# Mutating a minibinder against HPr

The target was the phosphocarrier protein HPr from Anaerovibrio.

Target sequence: MREENFTIINAQGLHARPAGQIAKEARAFKSKITLSVAATGKNSDAKSLMGIMTLQAKKGTVLTVTADGPDEDAAIEKFGGMITSGFGED

Starting minibinder: SYSVEEANKMLKVIFKVALGLLSKKNRKIVKKIKKKYEKGEIDALEGMAEVLKIVKEEMGEDIVKDILGFDFKNAKEILKKVLKKVKQ

Predicted structure:
């Protein structure tokens, strides 16, 4: 199991487009991937678009990515990269 | 029976999600569906079914099930009717 924290940097946070990107990418992994916000205690399966949006993670929110499975290292690298790039948004 | 007000609220959420999620081509189609709904040419159930068929085609059925599984208050009958239409 791998777990790492990343800070949301894009202005709109985890709205429908980033949530859809995460949900789509998560389906390619064998690992169980969870997104959580320690400040609120909310969590979501990374395969759930609506669950991810419900996190309401705004710019500045610390998002914890937990991956447990055979490809957990690749999952952390992938989703960490998406978050730290601001999902390609300004 | 179902609440028309809740169906309208659900459709507004579904428009927002679909317009954020879909390709440029399919966003144009969803915008046309939205205009038909705003003109009263289709109701909320028809609008949801048309939009979710496009989401199913581009994103897959699992995304549609996830959207429909969202906690919409008093939505059970609405969801049954929409699922039936999406499968047609």
């Amino acid at each position: 199991m791998r777990e790492e924290n990343f800070t949301i940097i894009n202005a709109q946070g985890l709205h429908a487009r980033p949530a859809g990107q995460i949900a789509k990418e998560a389906r390619a992994f064998k690992s169980k991937i969870t997104l959580s916000v320690a400040a609120t205690g909310k969590n979501s399966d990374a395969k759930s678009l609506m669950g991810i949006m419900t996190l309401q993670a705004k710019k500045g929110t610390v998002l914890t990515v937990t991956a447990d499975g055979p490809d957990e290292d690749a999952a952390i690298e992938k989703f960490g990269g998406m978050i730290t790039s601001g999902f390609g948004e300004d | 029976s179902y609440s028309v007000e809740e169906a309208n609220k659900m459709l507004k959420v579904i428009f927002k999600v679909a317009l954020g999620l879909l390709s440029k081509k399919n966003r144009k189609i969803v915008k046309k569906i939205k205009k038909k709904y705003e003109k009263g040419e289709i109701d909320a159930l028809e609008g949801m079914a048309e939009v979710l068929k496009i989401v199913k085609e581009e994103m897959g059925e699992d995304i549609v099930k996830d959207i429909l599984g969202f906690d919409f208050k008093n939505a059970k009958e609405i969801l049954k009717k929409v699922l039936k239409k999406v499968k047609q």

Every structure here was computed, and every binding outcome was inferred from those models rather than measured.

## Round 1: Leu21→Gln + Asp66→Leu

Leu21→Gln + Asp66→Leu was predicted to weaken binding relative to the starting design, which remained the current lead. Leu21, in the binder's first helix, had rested against HPr's Gly20. Asp66, in its fourth, had hydrogen-bonded to HPr's Ser48 and the backbone of Leu49 and Met50. The variant could not be placed reliably, perhaps partly because leucine's side chain cannot form such bonds.

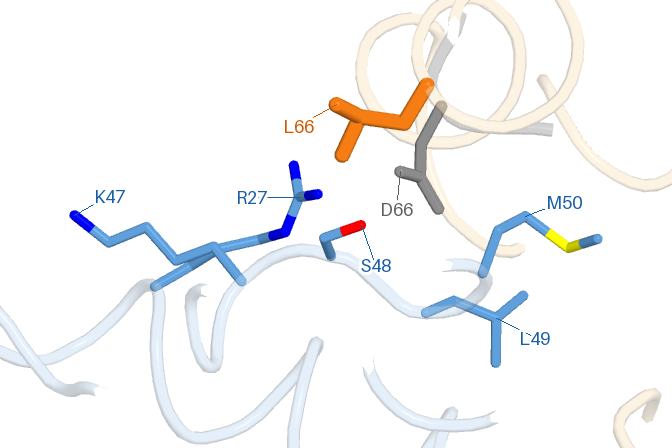
Asp66→Leu overlaid on the earlier pose near HPr's Ser48, Leu49 and Met50, with the old side chain gray, the new one orange and target residues blue. Only one of the repeated predictions is pictured each time, with dashes for its possible hydrogen bonds; the text counts only contacts that most of the models share.

## Round 2: Met59→Phe + Asp66→Gln

Met59→Phe + Asp66→Gln was predicted to strengthen binding greatly and became the current lead. In the binder's third helix, Met59 had touched only HPr's Lys24, whereas the broad phenylalanine ring also covered Gly20 and Gln21. Gln66 gave up the bond to HPr's Ser48 and hydrogen-bonded to the backbone of Lys47 and Leu49.

Elsewhere, the binder's Leu21 gained a backbone hydrogen bond, and its Glu58 a salt bridge, with HPr's Arg17. Either mutation, or both, could have driven the gain.

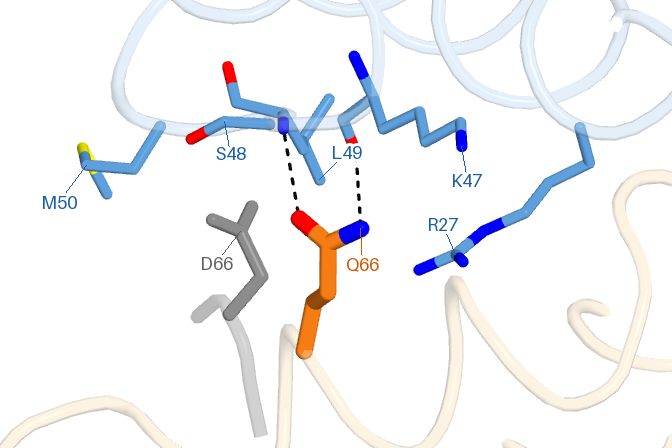
Asp66→Gln beside HPr's Lys47, Ser48, Leu49 and Met50.

## Round 3: Leu21→Lys + Glu58→Arg

A large loss of binding was predicted for Leu21→Lys + Glu58→Arg, and no dependable pose emerged. Both original residues had engaged HPr's positively charged Arg17. Placing positive charges there removed the salt bridge partner and probably added repulsion.

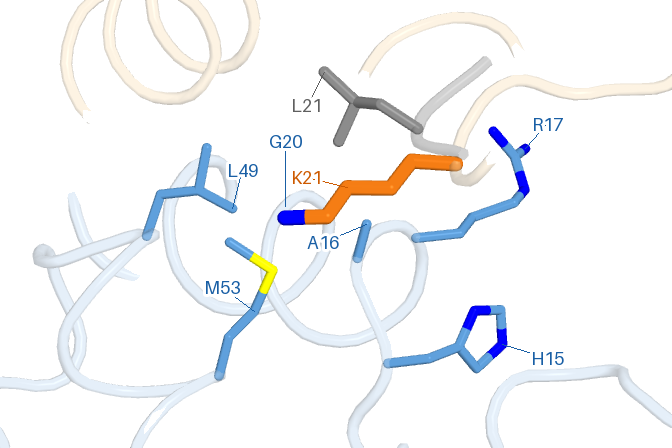
Leu21→Lys overlaid on the earlier pose near HPr's Ala16, Arg17 and Leu49.

## Round 4: Leu21→Phe + Phe70→Leu

Leu21→Phe + Phe70→Leu was predicted to weaken binding sharply, leaving the arrangement of the complex uncertain. A ring at binder position 21 may have crowded the backbone bond to HPr's Arg17. Phe70, in a binder loop, had leaned on HPr's Met50, and leucine offered less surface.

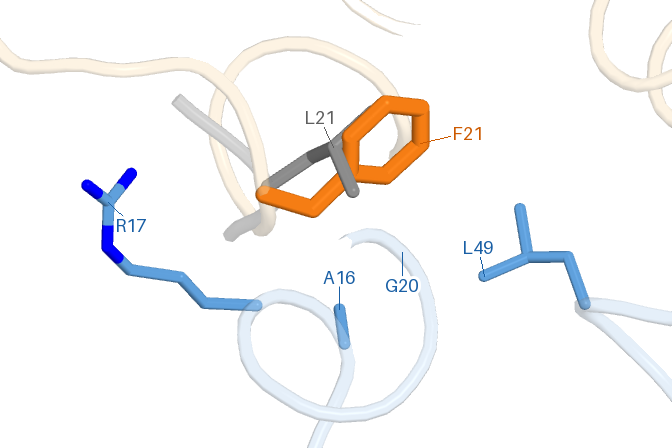
Leu21→Phe near HPr's Ala16, Arg17, Gly20 and Leu49.

## Round 5: Ile63→Ala + Phe70→Tyr

With Ile63→Ala + Phe70→Tyr, predicted binding fell steeply and no trustworthy pose remained. Ile63, in the binder's fourth helix, had nestled against HPr's Leu49, and Phe70 against Met50. Shortening one side chain and adding a hydroxyl to the other plausibly spoiled the fit to this hydrophobic patch.

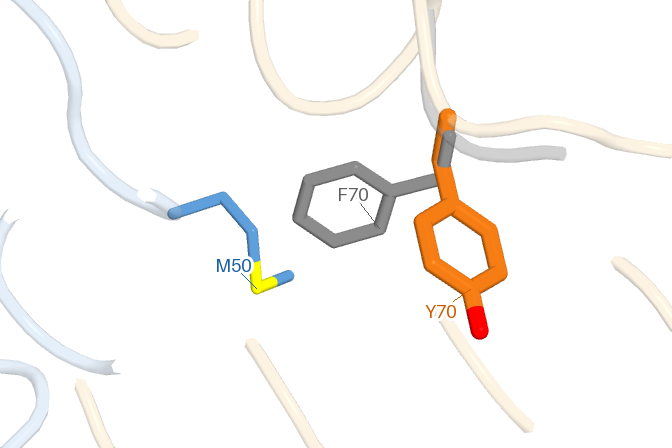
Phe70→Tyr overlaid on the earlier pose beside HPr's Met50.

## Round 6: Leu22→Val + Gln66→Asn

Leu22→Val + Gln66→Asn was predicted to weaken binding. The binder's loop residue 22 lost its faint contact with HPr's Arg17. Asn66 behaved like the original aspartate, bonding to HPr's Ser48 and the backbone of Leu49 and Met50, but not to Lys47.

The binder's Val17 gained contact with HPr's Met50, and its Leu21 with Ala16 and Leu49. Extra contacts did not make a better design, and glutamine's longer reach may have mattered more.

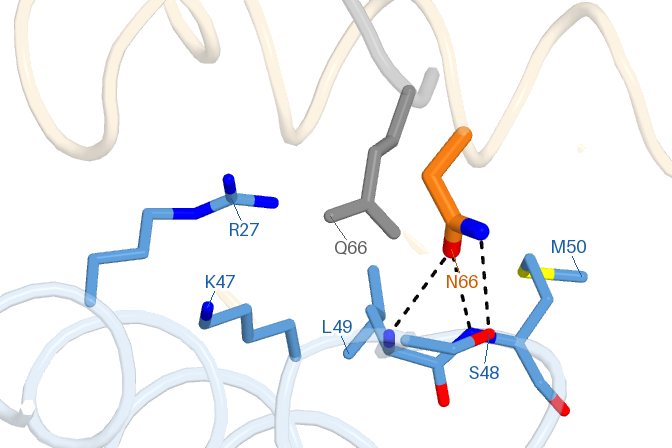
Gln66→Asn beside HPr's Lys47, Ser48, Leu49 and Met50.

## Round 7: Glu58→Gln + Phe59→Leu

Much weaker binding was predicted for Glu58→Gln + Phe59→Leu, which could not be positioned with confidence. Neutral glutamine could not keep the salt bridge to HPr's Arg17, and leucine lacked the flat face that had covered Gly20, Gln21 and Lys24. Either loss might have been responsible.

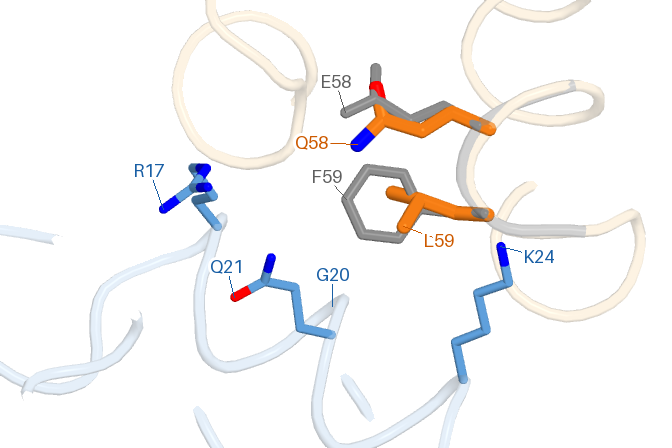
Glu58→Gln + Phe59→Leu near HPr's Arg17, Gly20, Gln21 and Lys24.

## Round 8: Gly20→Val + Phe70→Leu

Gly20→Val + Phe70→Leu was predicted to weaken binding substantially. The binder's Gly20, in its first helix, had grazed HPr's His15, Ala16 and Arg17, while valine settled against Ala16. Leu70 still met HPr's Met50. These contacts did not explain the drop, although valine's branched side chain generally suits helices poorly.

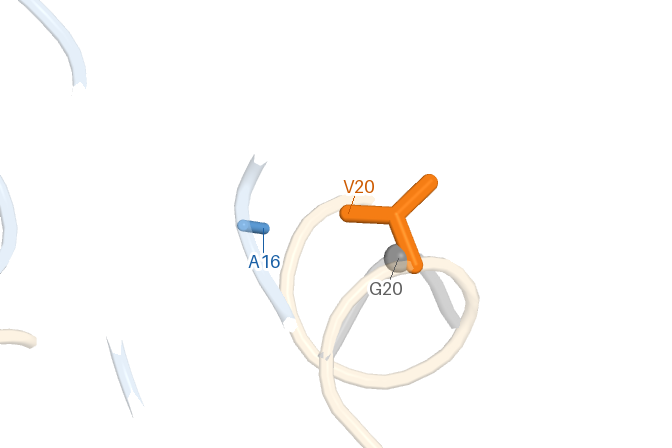
Gly20→Val beside HPr's Ala16.

## Round 9: Phe59→Met + Asp62→Glu

Predicted binding dropped heavily with Phe59→Met + Asp62→Glu, and the pose became unreliable. Asp62, in the binder's fourth helix, had formed a salt bridge with HPr's Arg27. Glutamate kept the charge but lengthened the side chain, possibly misaligning it, while methionine removed the ring lying on HPr's helix.

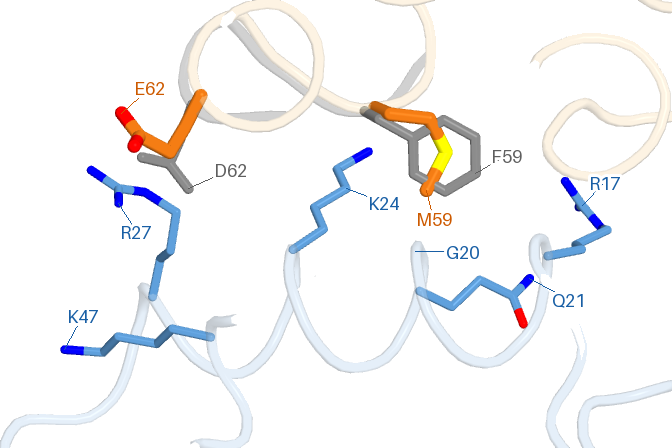
Phe59→Met + Asp62→Glu near HPr's Gly20, Gln21, Lys24 and Arg27.

## Round 10: Glu61→Leu + Phe70→Met

Glu61→Leu + Phe70→Met was predicted to strengthen binding, and both mutations entered the current lead. Position 61, in the binder's fourth helix, had no persistent contact with HPr before or after, and Met70 did not reliably keep phenylalanine's contact with HPr's Met50. The binder's Gly20, however, gained a backbone-to-backbone hydrogen bond with HPr's Arg17, suggesting an indirect benefit from a small shift in fit.

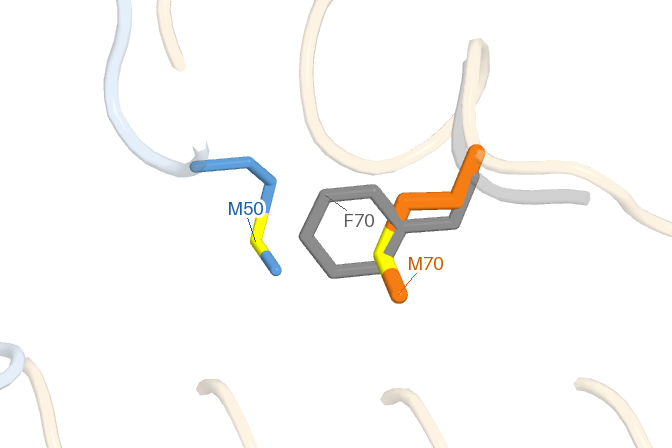
Phe70→Met with HPr's Met50.

## Round 11: Leu21→Tyr + Phe59→Ile

Leu21→Tyr + Phe59→Ile was predicted to weaken binding severely and yielded no credible pose. Tyrosine may have been too bulky where Leu21's backbone had bonded to HPr's Arg17. Isoleucine, although hydrophobic, probably could not spread across HPr's Gly20, Gln21 and Lys24 as phenylalanine had.

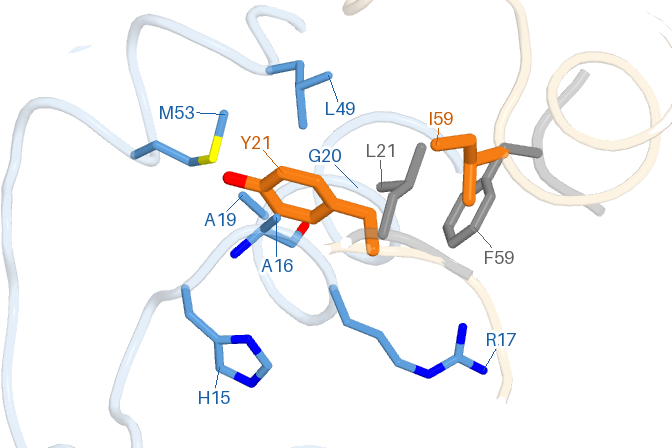
Leu21→Tyr + Phe59→Ile overlaid on the earlier pose near HPr's Ala16, Arg17 and Gly20.

## Round 12: Leu21→Phe + Gln66→Asn

For Leu21→Phe + Gln66→Asn, the prediction was far weaker binding, with no clear placement on HPr. The pair may have disturbed the hydrogen bonds to HPr's Arg17 and Lys47 together. Each mutation had already appeared in a losing pair, but neither was tested alone.

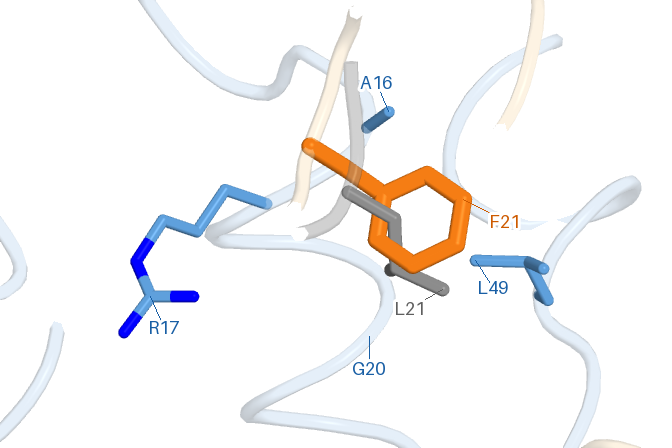
Leu21→Phe overlaid on the earlier pose near HPr's Ala16, Arg17, Gly20 and Leu49.

## Round 13: Gly20→Gln + Leu79→Val

Gly20→Gln + Leu79→Val was predicted to strengthen binding and took over as the current lead. The binder's Gln20 lost glycine's backbone bond to HPr's Arg17 and only brushed His15, Ala16 and Arg17. Position 79, in the binder's fifth helix, made no lasting contact with HPr either way. The contacts left the gain unexplained, though glutamine favors helices more than glycine and may have steadied the fold.

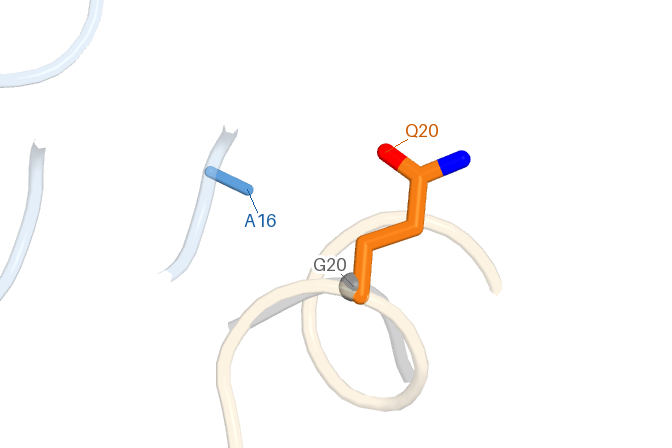
Gly20→Gln beside HPr's Ala16.

## Round 14: Ser23→Asp + Gln66→Pro

Ser23→Asp + Gln66→Pro was predicted to weaken binding drastically, leaving the pose in doubt. Ser23, in a binder loop, had only skimmed HPr's Arg17. Proline could not replace glutamine's hydrogen bonds to HPr's Lys47 and Leu49 and tends to disrupt helices, making it the likelier cause.

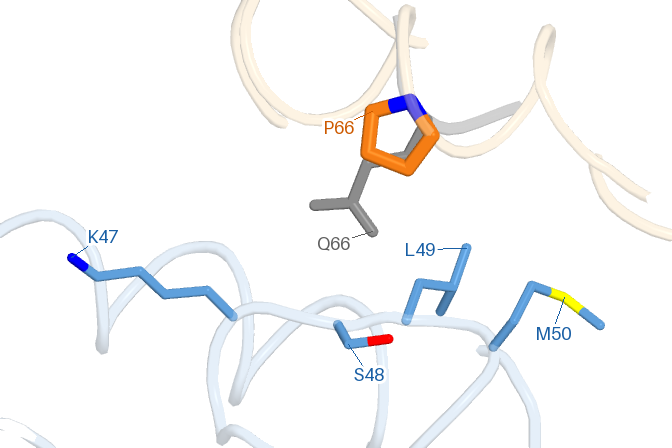
Gln66→Pro near HPr's Lys47, Ser48, Leu49 and Met50.

## Round 15: Gln20→Glu + Gln66→Arg

Gln20→Glu + Gln66→Arg brought a large predicted loss of binding and no convincing pose. Glutamate added charge where the binder had only lightly met HPr's His15, Ala16 and Arg17. Arginine, long and positive, may have fitted badly where Gln66 had bonded to HPr's backbone, near the like charges of Lys47 and Arg27.

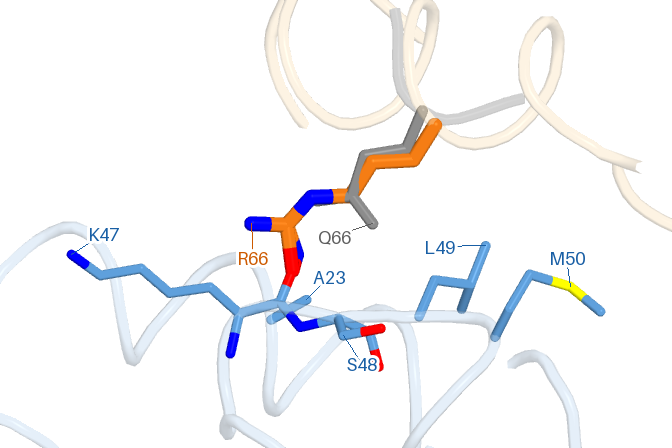
Gln66→Arg near HPr's Ala23, Lys47, Ser48 and Leu49.

## Round 16: Phe59→Met + Asp62→Glu

Repeated on the current lead, Phe59→Met + Asp62→Glu was again predicted to weaken binding, though less severely than in round 9. This time the contacts could be read. Met59 touched HPr's Gly20 but not Gln21 or Lys24, and Glu62 lay against Arg27 without forming the salt bridge. Keeping hydrophobicity and charge apparently did not make up for changing shape and length.

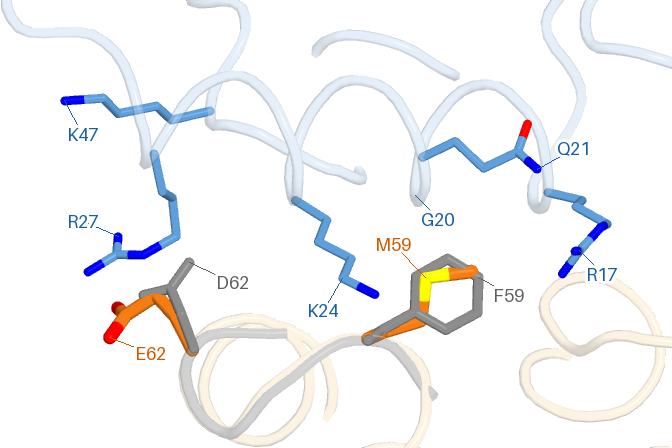
Phe59→Met + Asp62→Glu with HPr's Gly20, Gln21, Lys24 and Arg27.

## Round 17: Asp62→Ser + Gln66→Asn

Asp62→Ser + Gln66→Asn was predicted to weaken binding greatly, so the current lead stayed. Ser62 hydrogen-bonded to HPr's Arg27 but had no charge for a salt bridge. Asn66 touched HPr's Leu49 and bonded to its backbone but, as in round 6, missed Lys47.

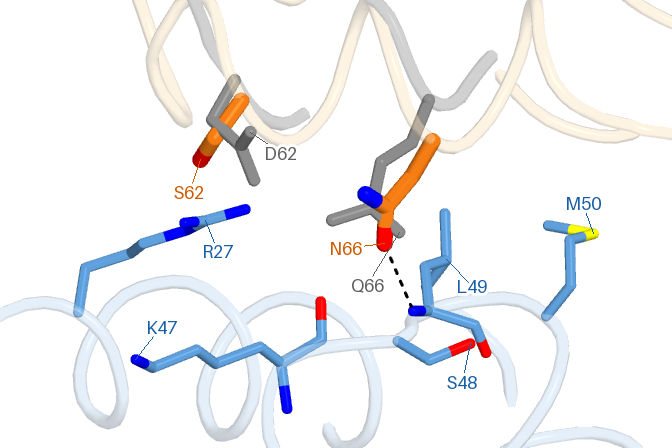
Asp62→Ser + Gln66→Asn beside HPr's Arg27, Lys47 and Leu49.

## The resulting design

The best design came from round 13 and carried Gly20→Gln + Met59→Phe + Glu61→Leu + Asp66→Gln + Phe70→Met + Leu79→Val. It was predicted to bind far more strongly than the starting minibinder. Its interface was modelled with confidence, and here Met70 did rest against HPr's Met50.

Final sequence: SYSVEEANKMLKVIFKVALQLLSKKNRKIVKKIKKKYEKGEIDALEGMAEVLKIVKEEFGLDIVKQILGMDFKNAKEIVKKVLKKVKQ

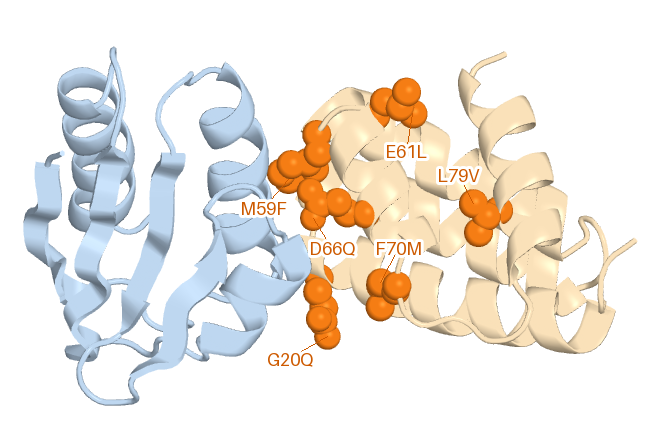
The whole final complex, with HPr pale blue, the binder pale orange and side chains that differ from the start as orange spheres.

## What HPr wants from a binder

Along HPr's helix, the predictions favored an aromatic ring, Phe59, over the target's Gly20, Gln21 and Lys24. Acidic residues flanked it, with the binder's Glu58 paired to HPr's Arg17 and the short Asp62 to Arg27. The binder's Leu21 also held Arg17 through a backbone hydrogen bond.

Around HPr's Lys47 to Met50, they favored glutamine at binder position 66, long enough to bond to the backbone of both Lys47 and Leu49. Hydrophobic Ile63 and Met70 covered the target's Leu49 and Met50.

The predictions disfavored variants with positive charge at binder positions 21, 58 or 66, rings at 21, non-aromatic residues at 59, a longer or neutral residue at 62, alanine at 63, or asparagine, leucine or proline at 66. Because mutations always came in pairs, these preferences remain inferences rather than isolated effects.